# Fitting a nanobody to a bacterial DUF6794 protein

A phenylalanine sat in a loop between helices of the target, a bacterial DUF6794 domain-containing protein. Around its aromatic ring lay a mixture of greasy, polar and charged side chains.

Target sequence: MSDEVRWPRTVDQAVGVLLGLLPEDQKAKIAAMAECDLIMLHFGLGAWIRSHFGLWSGNEALLADTGTRHADDAAMVIIEALWRRLREAVVKVH

The binder was a 119-residue nanobody, with three binding loops (CDR1 to CDR3) on a supporting framework.

Starting sequence: EVQLVESGGGLVQPGGSLTLSCAASGSTFSKYDMAWYRQAPGKKRELVAGIETNGNTYYMDSVKGRFTISRDNAKNSVYLQMNSLRAEDTAVYYCAAYDSGDPDFLLYWGQGTLVTVSS

Backbone model:
Amino acid sequence: MSDEVRWPRTVDQAVGVLLGLLPEDQKAKIAAMAECDLIMLHFGLGAWIRSHFGLWSGNEALLADTGTRHADDAAMVIIEALWRRLREAVVKVH
Amino acid sequence: EVQLVESGGGLVQPGGSLTLSCAASGSTFSKYDMAWYRQAPGKKRELVAGIETNGNTYYMDSVKGRFTISRDNAKNSVYLQMNSLRAEDTAVYYCAAYDSGDPDFLLYWGQGTLVTVSS
């Protein structure tokens, strides 16, 4: 079981990477979005996720953990999980 | 800033075809991911198809095999070829532009073009 790069292998790991990478103002903007509007991140953040987390390149563990068969759907699962995590963080801090 | 103008909407019978066009001006077109969204009466806006700067494409499941997105960077334009149209494709179609490097995820929208699929 070898990965060519250190891709996250679970949704939780993927969200953890994003929490460390995203600027705070971007996190605040995402947390403020309604759930039904998250599809607007399909390009931009979603495209970044698909390319940098190996979803086009054989990260089958992450695909399986998202419960999806396609990189597009997998990225959206990760974005929704990130969004939920950010909303929880906002509640705790404030 | 980028300005987007859609065209090509109209009334068409089920099974028919339309080509939507979106002309961009005011900025370097080649740096933007481009997409078509649509909004039917009483529904939220949804992503229909997109084409990234690297040529990678996306289609929502219900339009795969029927719709084709393409771009022409020399003409600063993106196109949506819609074939085998169905009543559920009736909506206002919006062109959108994204700079994936923009930390604000800034969205530029056109004004929309109406597509009506009816007998």

Every structure and every effect on binding described here came from computation, not experiment. A script chose the mutations, and each trial was built on and compared with the best design so far, called the reference. Numbering runs sequentially along each chain, without an antibody scheme.

## Trial 1: Asn56→His and Asp102→Thr

In predicted binding, Asn56→His with Asp102→Thr was an improvement over the start, and became the reference. The starting nanobody could not be placed reliably on the target, so there were no earlier contacts to compare. Now His56 in CDR2 rested against target Trp56, while Thr102 in CDR3 grazed target Trp48. Neither mutation could be credited alone.

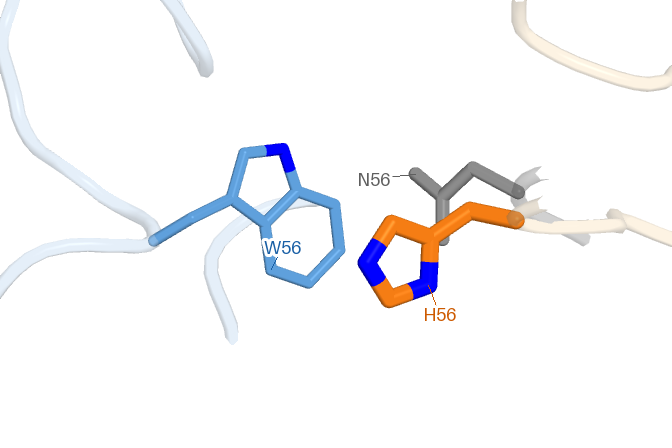
Asn56→His beside target Trp56, with the old side chain gray, the new one orange and the target's residues blue. In every panel, a dashed line is a polar contact in that particular model; some don't hold up in repeat predictions, and the text doesn't count them.

## Trial 2: Leu106→Ser

Leu106→Ser in CDR3 was predicted to tighten binding, and was kept. Leucine had brushed target Gln26 and Lys29, whereas serine brushed only Gln26. Elsewhere, binder Tyr37 and Leu107 met target Phe43 and binder Tyr98 met target Trp48, although binder Leu47, Glu52 and Asp104 lost contacts. A small polar residue may have suited its polar neighbors better and let the loop resettle.

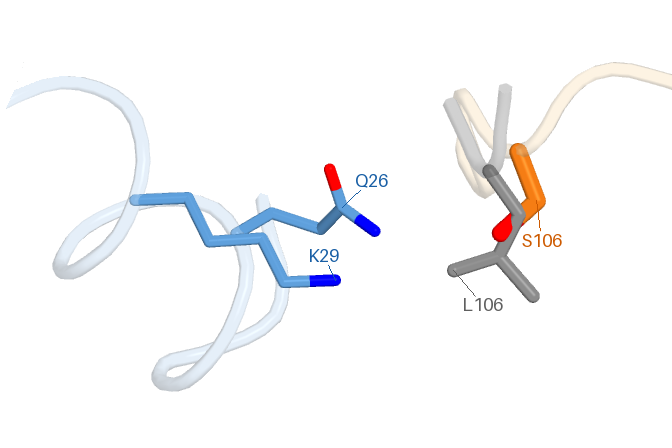
Leu106→Ser with target Gln26 and Lys29.

## Trial 3: Phe105→Thr

Modelled binding after Phe105→Thr in CDR3 was better than the reference's, so it was carried forward. The large ring had only skimmed target Gln26 and Leu45. Threonine hydrogen-bonded to target Gln26 and Lys29, added a backbone bond to Gln26, and nestled against target Ile30 and Leu41. With both a hydroxyl and a methyl group, it plausibly matched this partly polar, partly greasy patch.

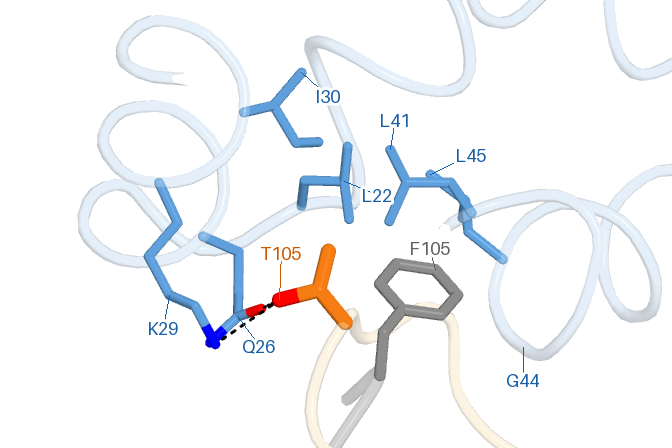
Phe105→Thr among target residues including Gln26, Lys29, Ile30, Leu41 and Leu45.

## Trial 4: Asp33→Ser

With Asp33→Ser in CDR1, the binder fell far short of the reference in predicted binding. Both residues lay against target Phe43, but hydrogen bonds vanished from binder His56 to target Asp72 and from binder Thr105 to target Lys29. Binder Met60 also left target Ile39. These scattered losses suggested a wider shift, which the local contact did not explain.

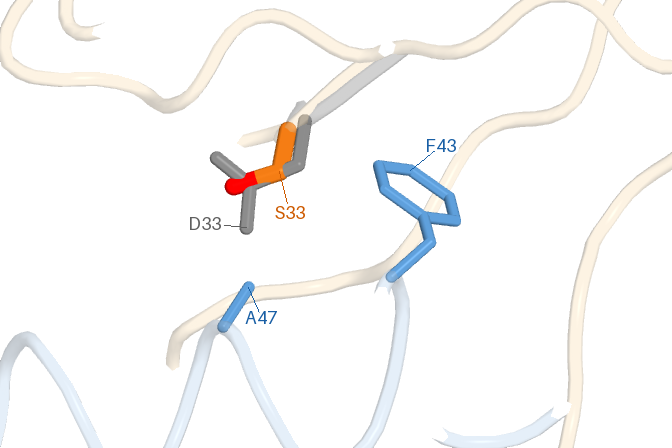
Asp33→Ser with target Phe43 and Ala47.

## Trial 5: Glu52→Met

For computed binding, Glu52→Met in CDR2 was a large step backward. Glutamate had formed a salt bridge with target Arg50, hydrogen-bonded to target Trp56 and touched target Ala47. Methionine merely leaned on target Phe43. Losing those polar partners probably outweighed any relief from removing a negative charge near target Asp72.

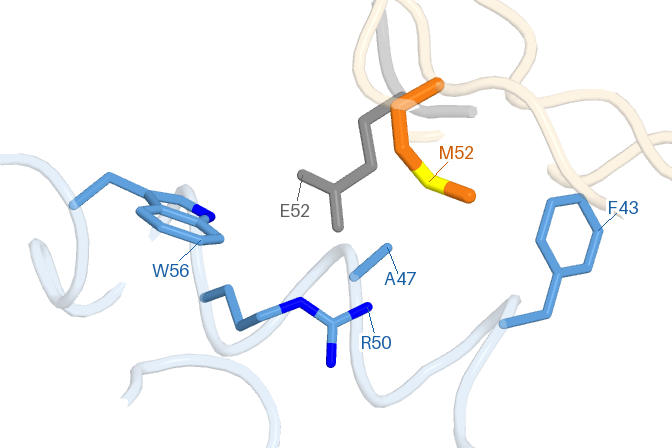
Glu52→Met with target Phe43, Ala47, Arg50 and Trp56.

## Trial 6: Leu107→Gly

Leu107→Gly in CDR3 left the nanobody binding much more tightly in the prediction, and it became the reference. Leucine had pressed on target Phe43, while glycine made no lasting contact. Binder Asp33 moved from target Phe43 to Ala47, binder Glu52 gained Phe43, and binder Arg45 reached target Met40. Binder Tyr37 and Tyr98 let go of target Phe43 and Trp48, respectively. Less bulk or a freer backbone may have let the surrounding residues seat better.

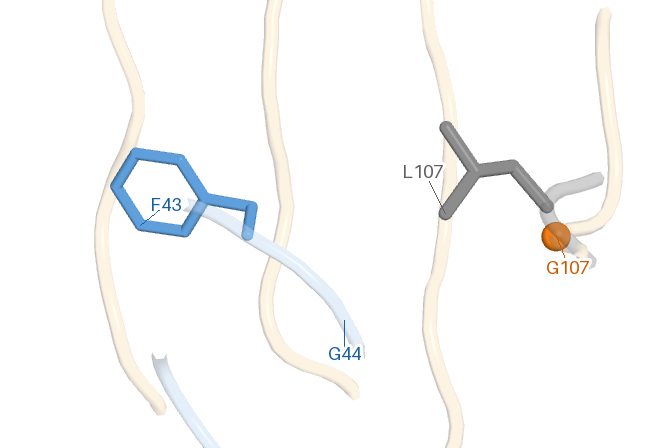
Leu107→Gly with target Phe43 and Gly44.

## Trial 7: Asp33→Gln and Thr105→Lys

Predicted binding after Asp33→Gln and Thr105→Lys was worse than the reference's. Binder Gln33 stayed against target Ala47 and added a hydrogen bond to the backbone of target Gly44. Binder Lys105, however, kept none of threonine's contacts with target Gln26, Ile30, Leu41 and Leu45. That loss seemed the likelier cause, though neither mutation was tested alone.

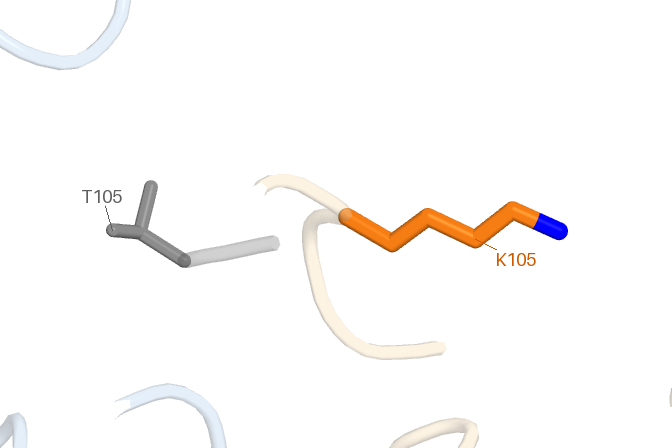
Thr105→Lys with the old binder laid onto the new pose and no target residue near enough to draw.

## Trial 8: Gly55→Arg

With Gly55→Arg in CDR2, the binder roughly matched the reference in modelled binding, and the mutation was not kept. Neither residue engaged the target steadily, which probably explained the tolerance. Binder Ser106 lost a hydrogen bond to target Gln26 at no evident cost.

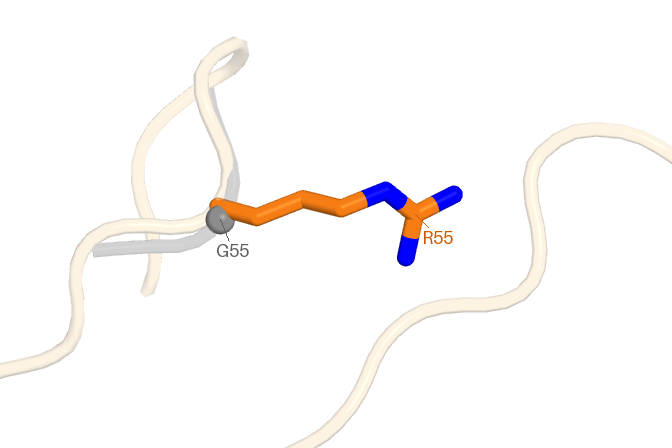
Gly55→Arg, with no target residue close enough to show.

## Trial 9: His56→Trp

In terms of predicted binding, His56→Trp was a step backward. Histidine had contacted only target Trp56, while the larger ring also reached target Phe43, Arg50 and Asp72. Meanwhile, binder Tyr58 and Glu52 lost their closeness to Asp72. The extra bulk may have disturbed its CDR2 neighbors, so a broader footprint did not mean a better fit.

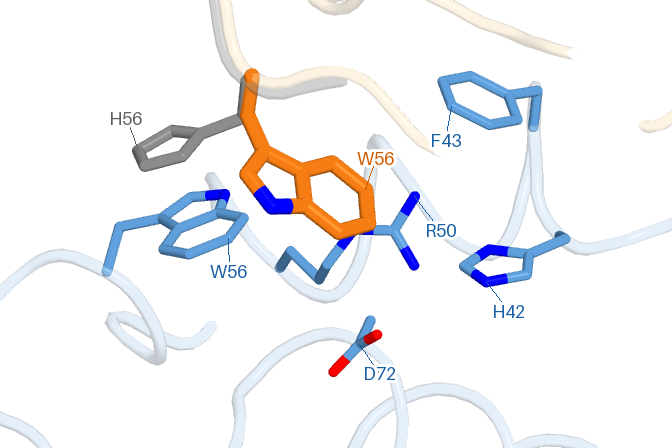
Binder His56→Trp with target His42, Phe43, Arg50, Trp56 and Asp72.

## Trial 10: Ser100→Ala and Gly101→Ala

Ser100→Ala and Gly101→Ala in CDR3 left computed binding about as tight as before, so the reference stood. Binder position 100 still only grazed target Trp48, Ser51 and His52, while Ala101 turned a faint contact with Trp48 into a backbone hydrogen bond. Any benefit may have been offset as binder Glu52 left target Phe43 and binder Ser106 lost its bond to target Gln26.

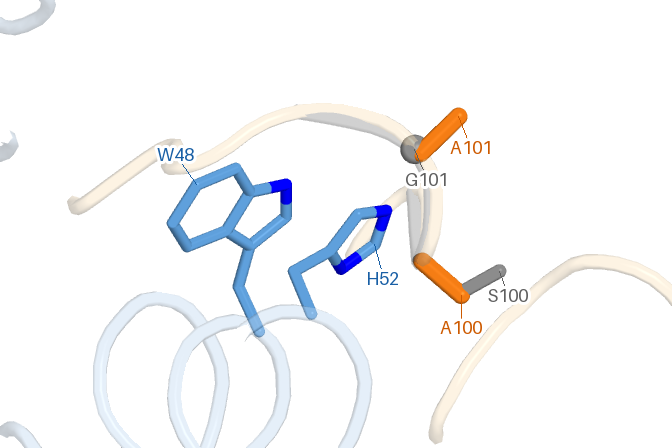
Ser100→Ala and Gly101→Ala with target Trp48 and His52.

## Trial 11: Ile51→Val and Ser100→Phe

Expected binding after Ile51→Val and Ser100→Phe was on par with the reference, which stayed unchanged. In CDR2, valine skimmed target Phe43 as isoleucine had. Binder Phe100 made firmer contact than serine with target Ser51 and His52, but binder Thr105 slipped off target Leu45, perhaps an even trade.

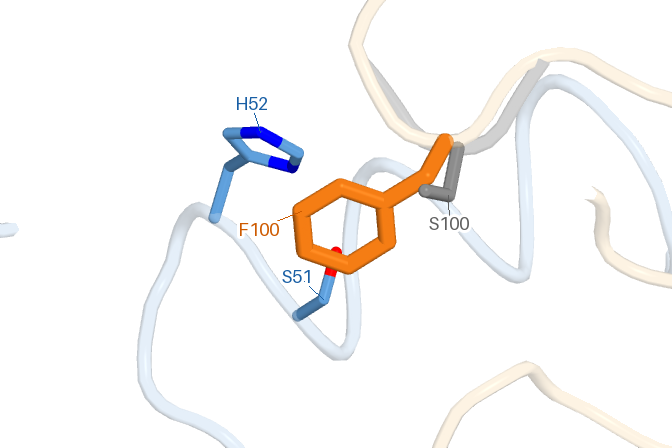
Ser100→Phe with target Ser51 and His52.

## Trial 12: Tyr98→Val and Pro103→Met

With Tyr98→Val and Pro103→Met in CDR3, the binder was predicted to underperform the reference by a wide margin. Valine retained tyrosine's contacts with target Phe43 and Gly44. Methionine kept proline's partners, target Leu22 and Trp48, and added Leu21 and Leu45. Among other shifts, binder Lys44 lost its salt bridge to target Asp37, and binder Asp33 and Glu52 left target Ala47. Losing either tyrosine's ring or proline's rigidity could have changed how the nanobody sat.

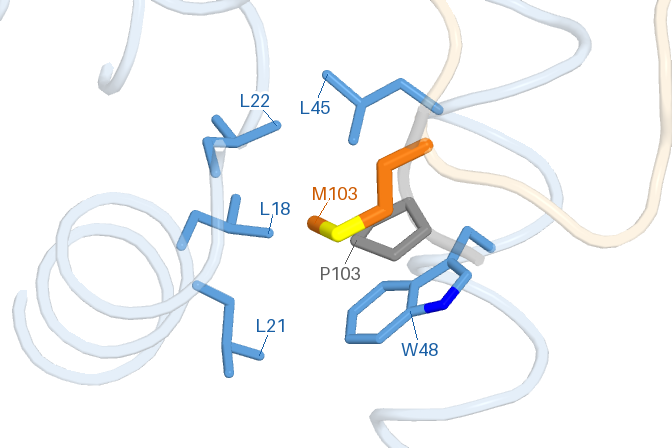
Pro103→Met with target Leu18, Leu21, Leu22, Leu45 and Trp48.

## Trial 13: Ala35→Gly and Ser100→Arg

For modelled binding, Ala35→Gly with Ser100→Arg was a large setback. In CDR1, alanine had touched target Phe43, and glycine lost that contact. Binder Arg100 replaced serine's glancing contacts with backbone hydrogen bonds to target Trp48 and His52, while binder Thr105 no longer lay snugly against target Gln26. Since position 100 had tolerated other residues, the missing methyl was a reasonable suspect, but arginine could not be ruled out.

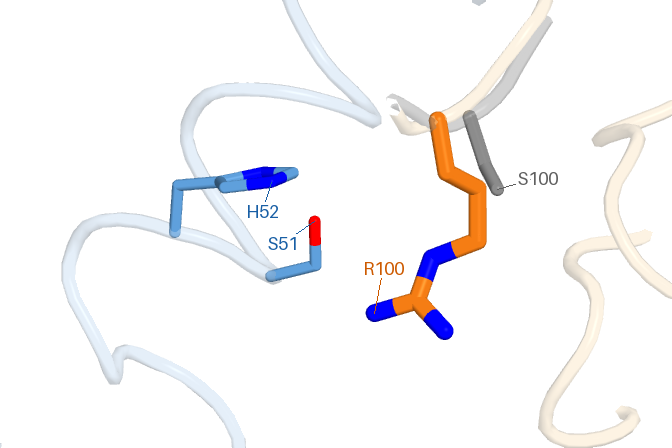
Ser100→Arg with target Ser51 and His52.

## Trial 14: Gly101→Ser

Gly101→Ser was predicted to leave binding about equally tight, and was not adopted. Where glycine had brushed target Trp48 and His52, serine made a backbone hydrogen bond to Trp48. As with alanine here, that bond brought no clear advantage.

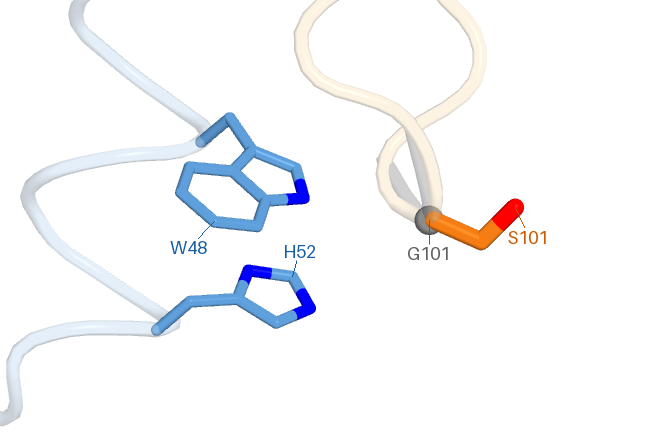
Gly101→Ser with target Trp48 and His52.

## Trial 15: Ser100→Ala

Computed binding after Ser100→Ala alone was level with the reference, so serine stayed. The light contacts with target Trp48, Ser51 and His52 persisted, and binder Gly101 gained a backbone hydrogen bond to Trp48. The serine hydroxyl apparently contributed little.

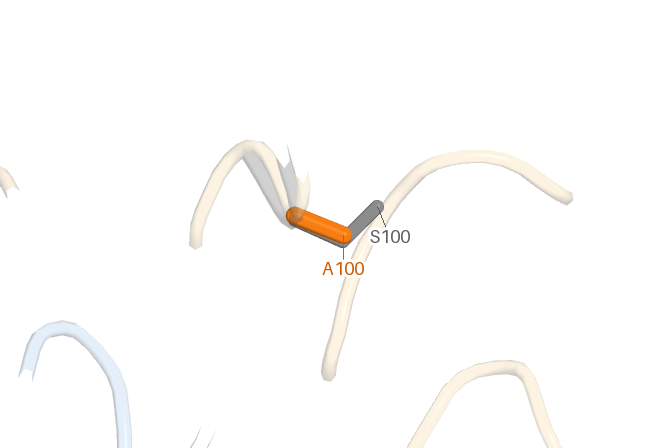
Ser100→Ala, with no target residue near enough to draw.

## Trial 16: Glu52→Val

With Glu52→Val in place, the binder trailed the reference in predicted binding. Valine kept contact with target Phe43 but lost Ala47, the salt bridge to Arg50 and the hydrogen bond to Trp56. Binder Asp33 and Arg45 also lost their target partners. Like methionine, valine suggested that a greasy side chain could not replace this carboxylate.

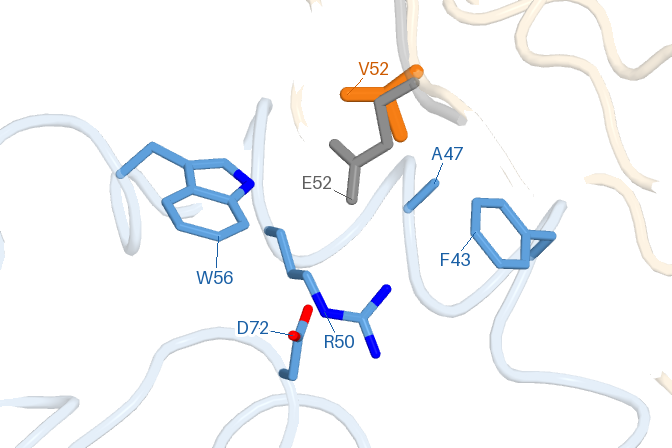
Glu52→Val with target Phe43, Ala47, Arg50, Trp56 and Asp72.

## The resulting design

The best design came from trial 6 and carried Asn56→His, Asp102→Thr, Phe105→Thr, Leu106→Ser and Leu107→Gly. Its predicted binding was far better than the start's, and its interface was modelled with confidence.

Final sequence: EVQLVESGGGLVQPGGSLTLSCAASGSTFSKYDMAWYRQAPGKKRELVAGIETNGHTYYMDSVKGRFTISRDNAKNSVYLQMNSLRAEDTAVYYCAAYDSGTPDTSGYWGQGTLVTVSS

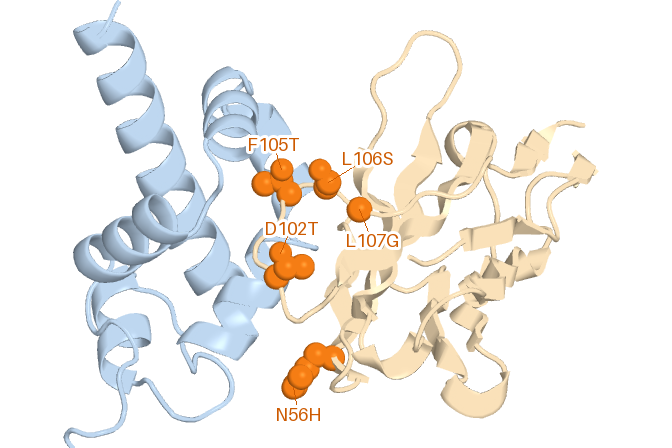
The whole final complex, with the target pale blue, the binder pale orange and side chains that differ from the start as orange spheres.

## What this target wanted from a binder

The predictions favored a binder that surrounded target Phe43 with Ala35, Leu47, Glu52, Tyr58 and Tyr98. In CDR2, they preferred glutamate at 52, paired with target Arg50 and Trp56, and histidine over the bulkier tryptophan at 56. The framework took part too, with Lys44 bridging to target Asp37, Tyr37 and Arg45 against target Met40, and Met60 against target Ile39.

In CDR3, they favored small residues: threonine at 105 to engage target Gln26 and the hydrophobic patch beside it, serine at 106 to bond with Gln26, and glycine at 107. Binder positions 55, 100 and 101 accepted some changes without benefit.

The predictions argued against hydrophobic replacements for binder Glu52 and against serine in place of Asp33. On the weaker evidence of paired mutations, they also favored leaving binder Ala35, Tyr98 and Pro103 alone and avoiding lysine at 105.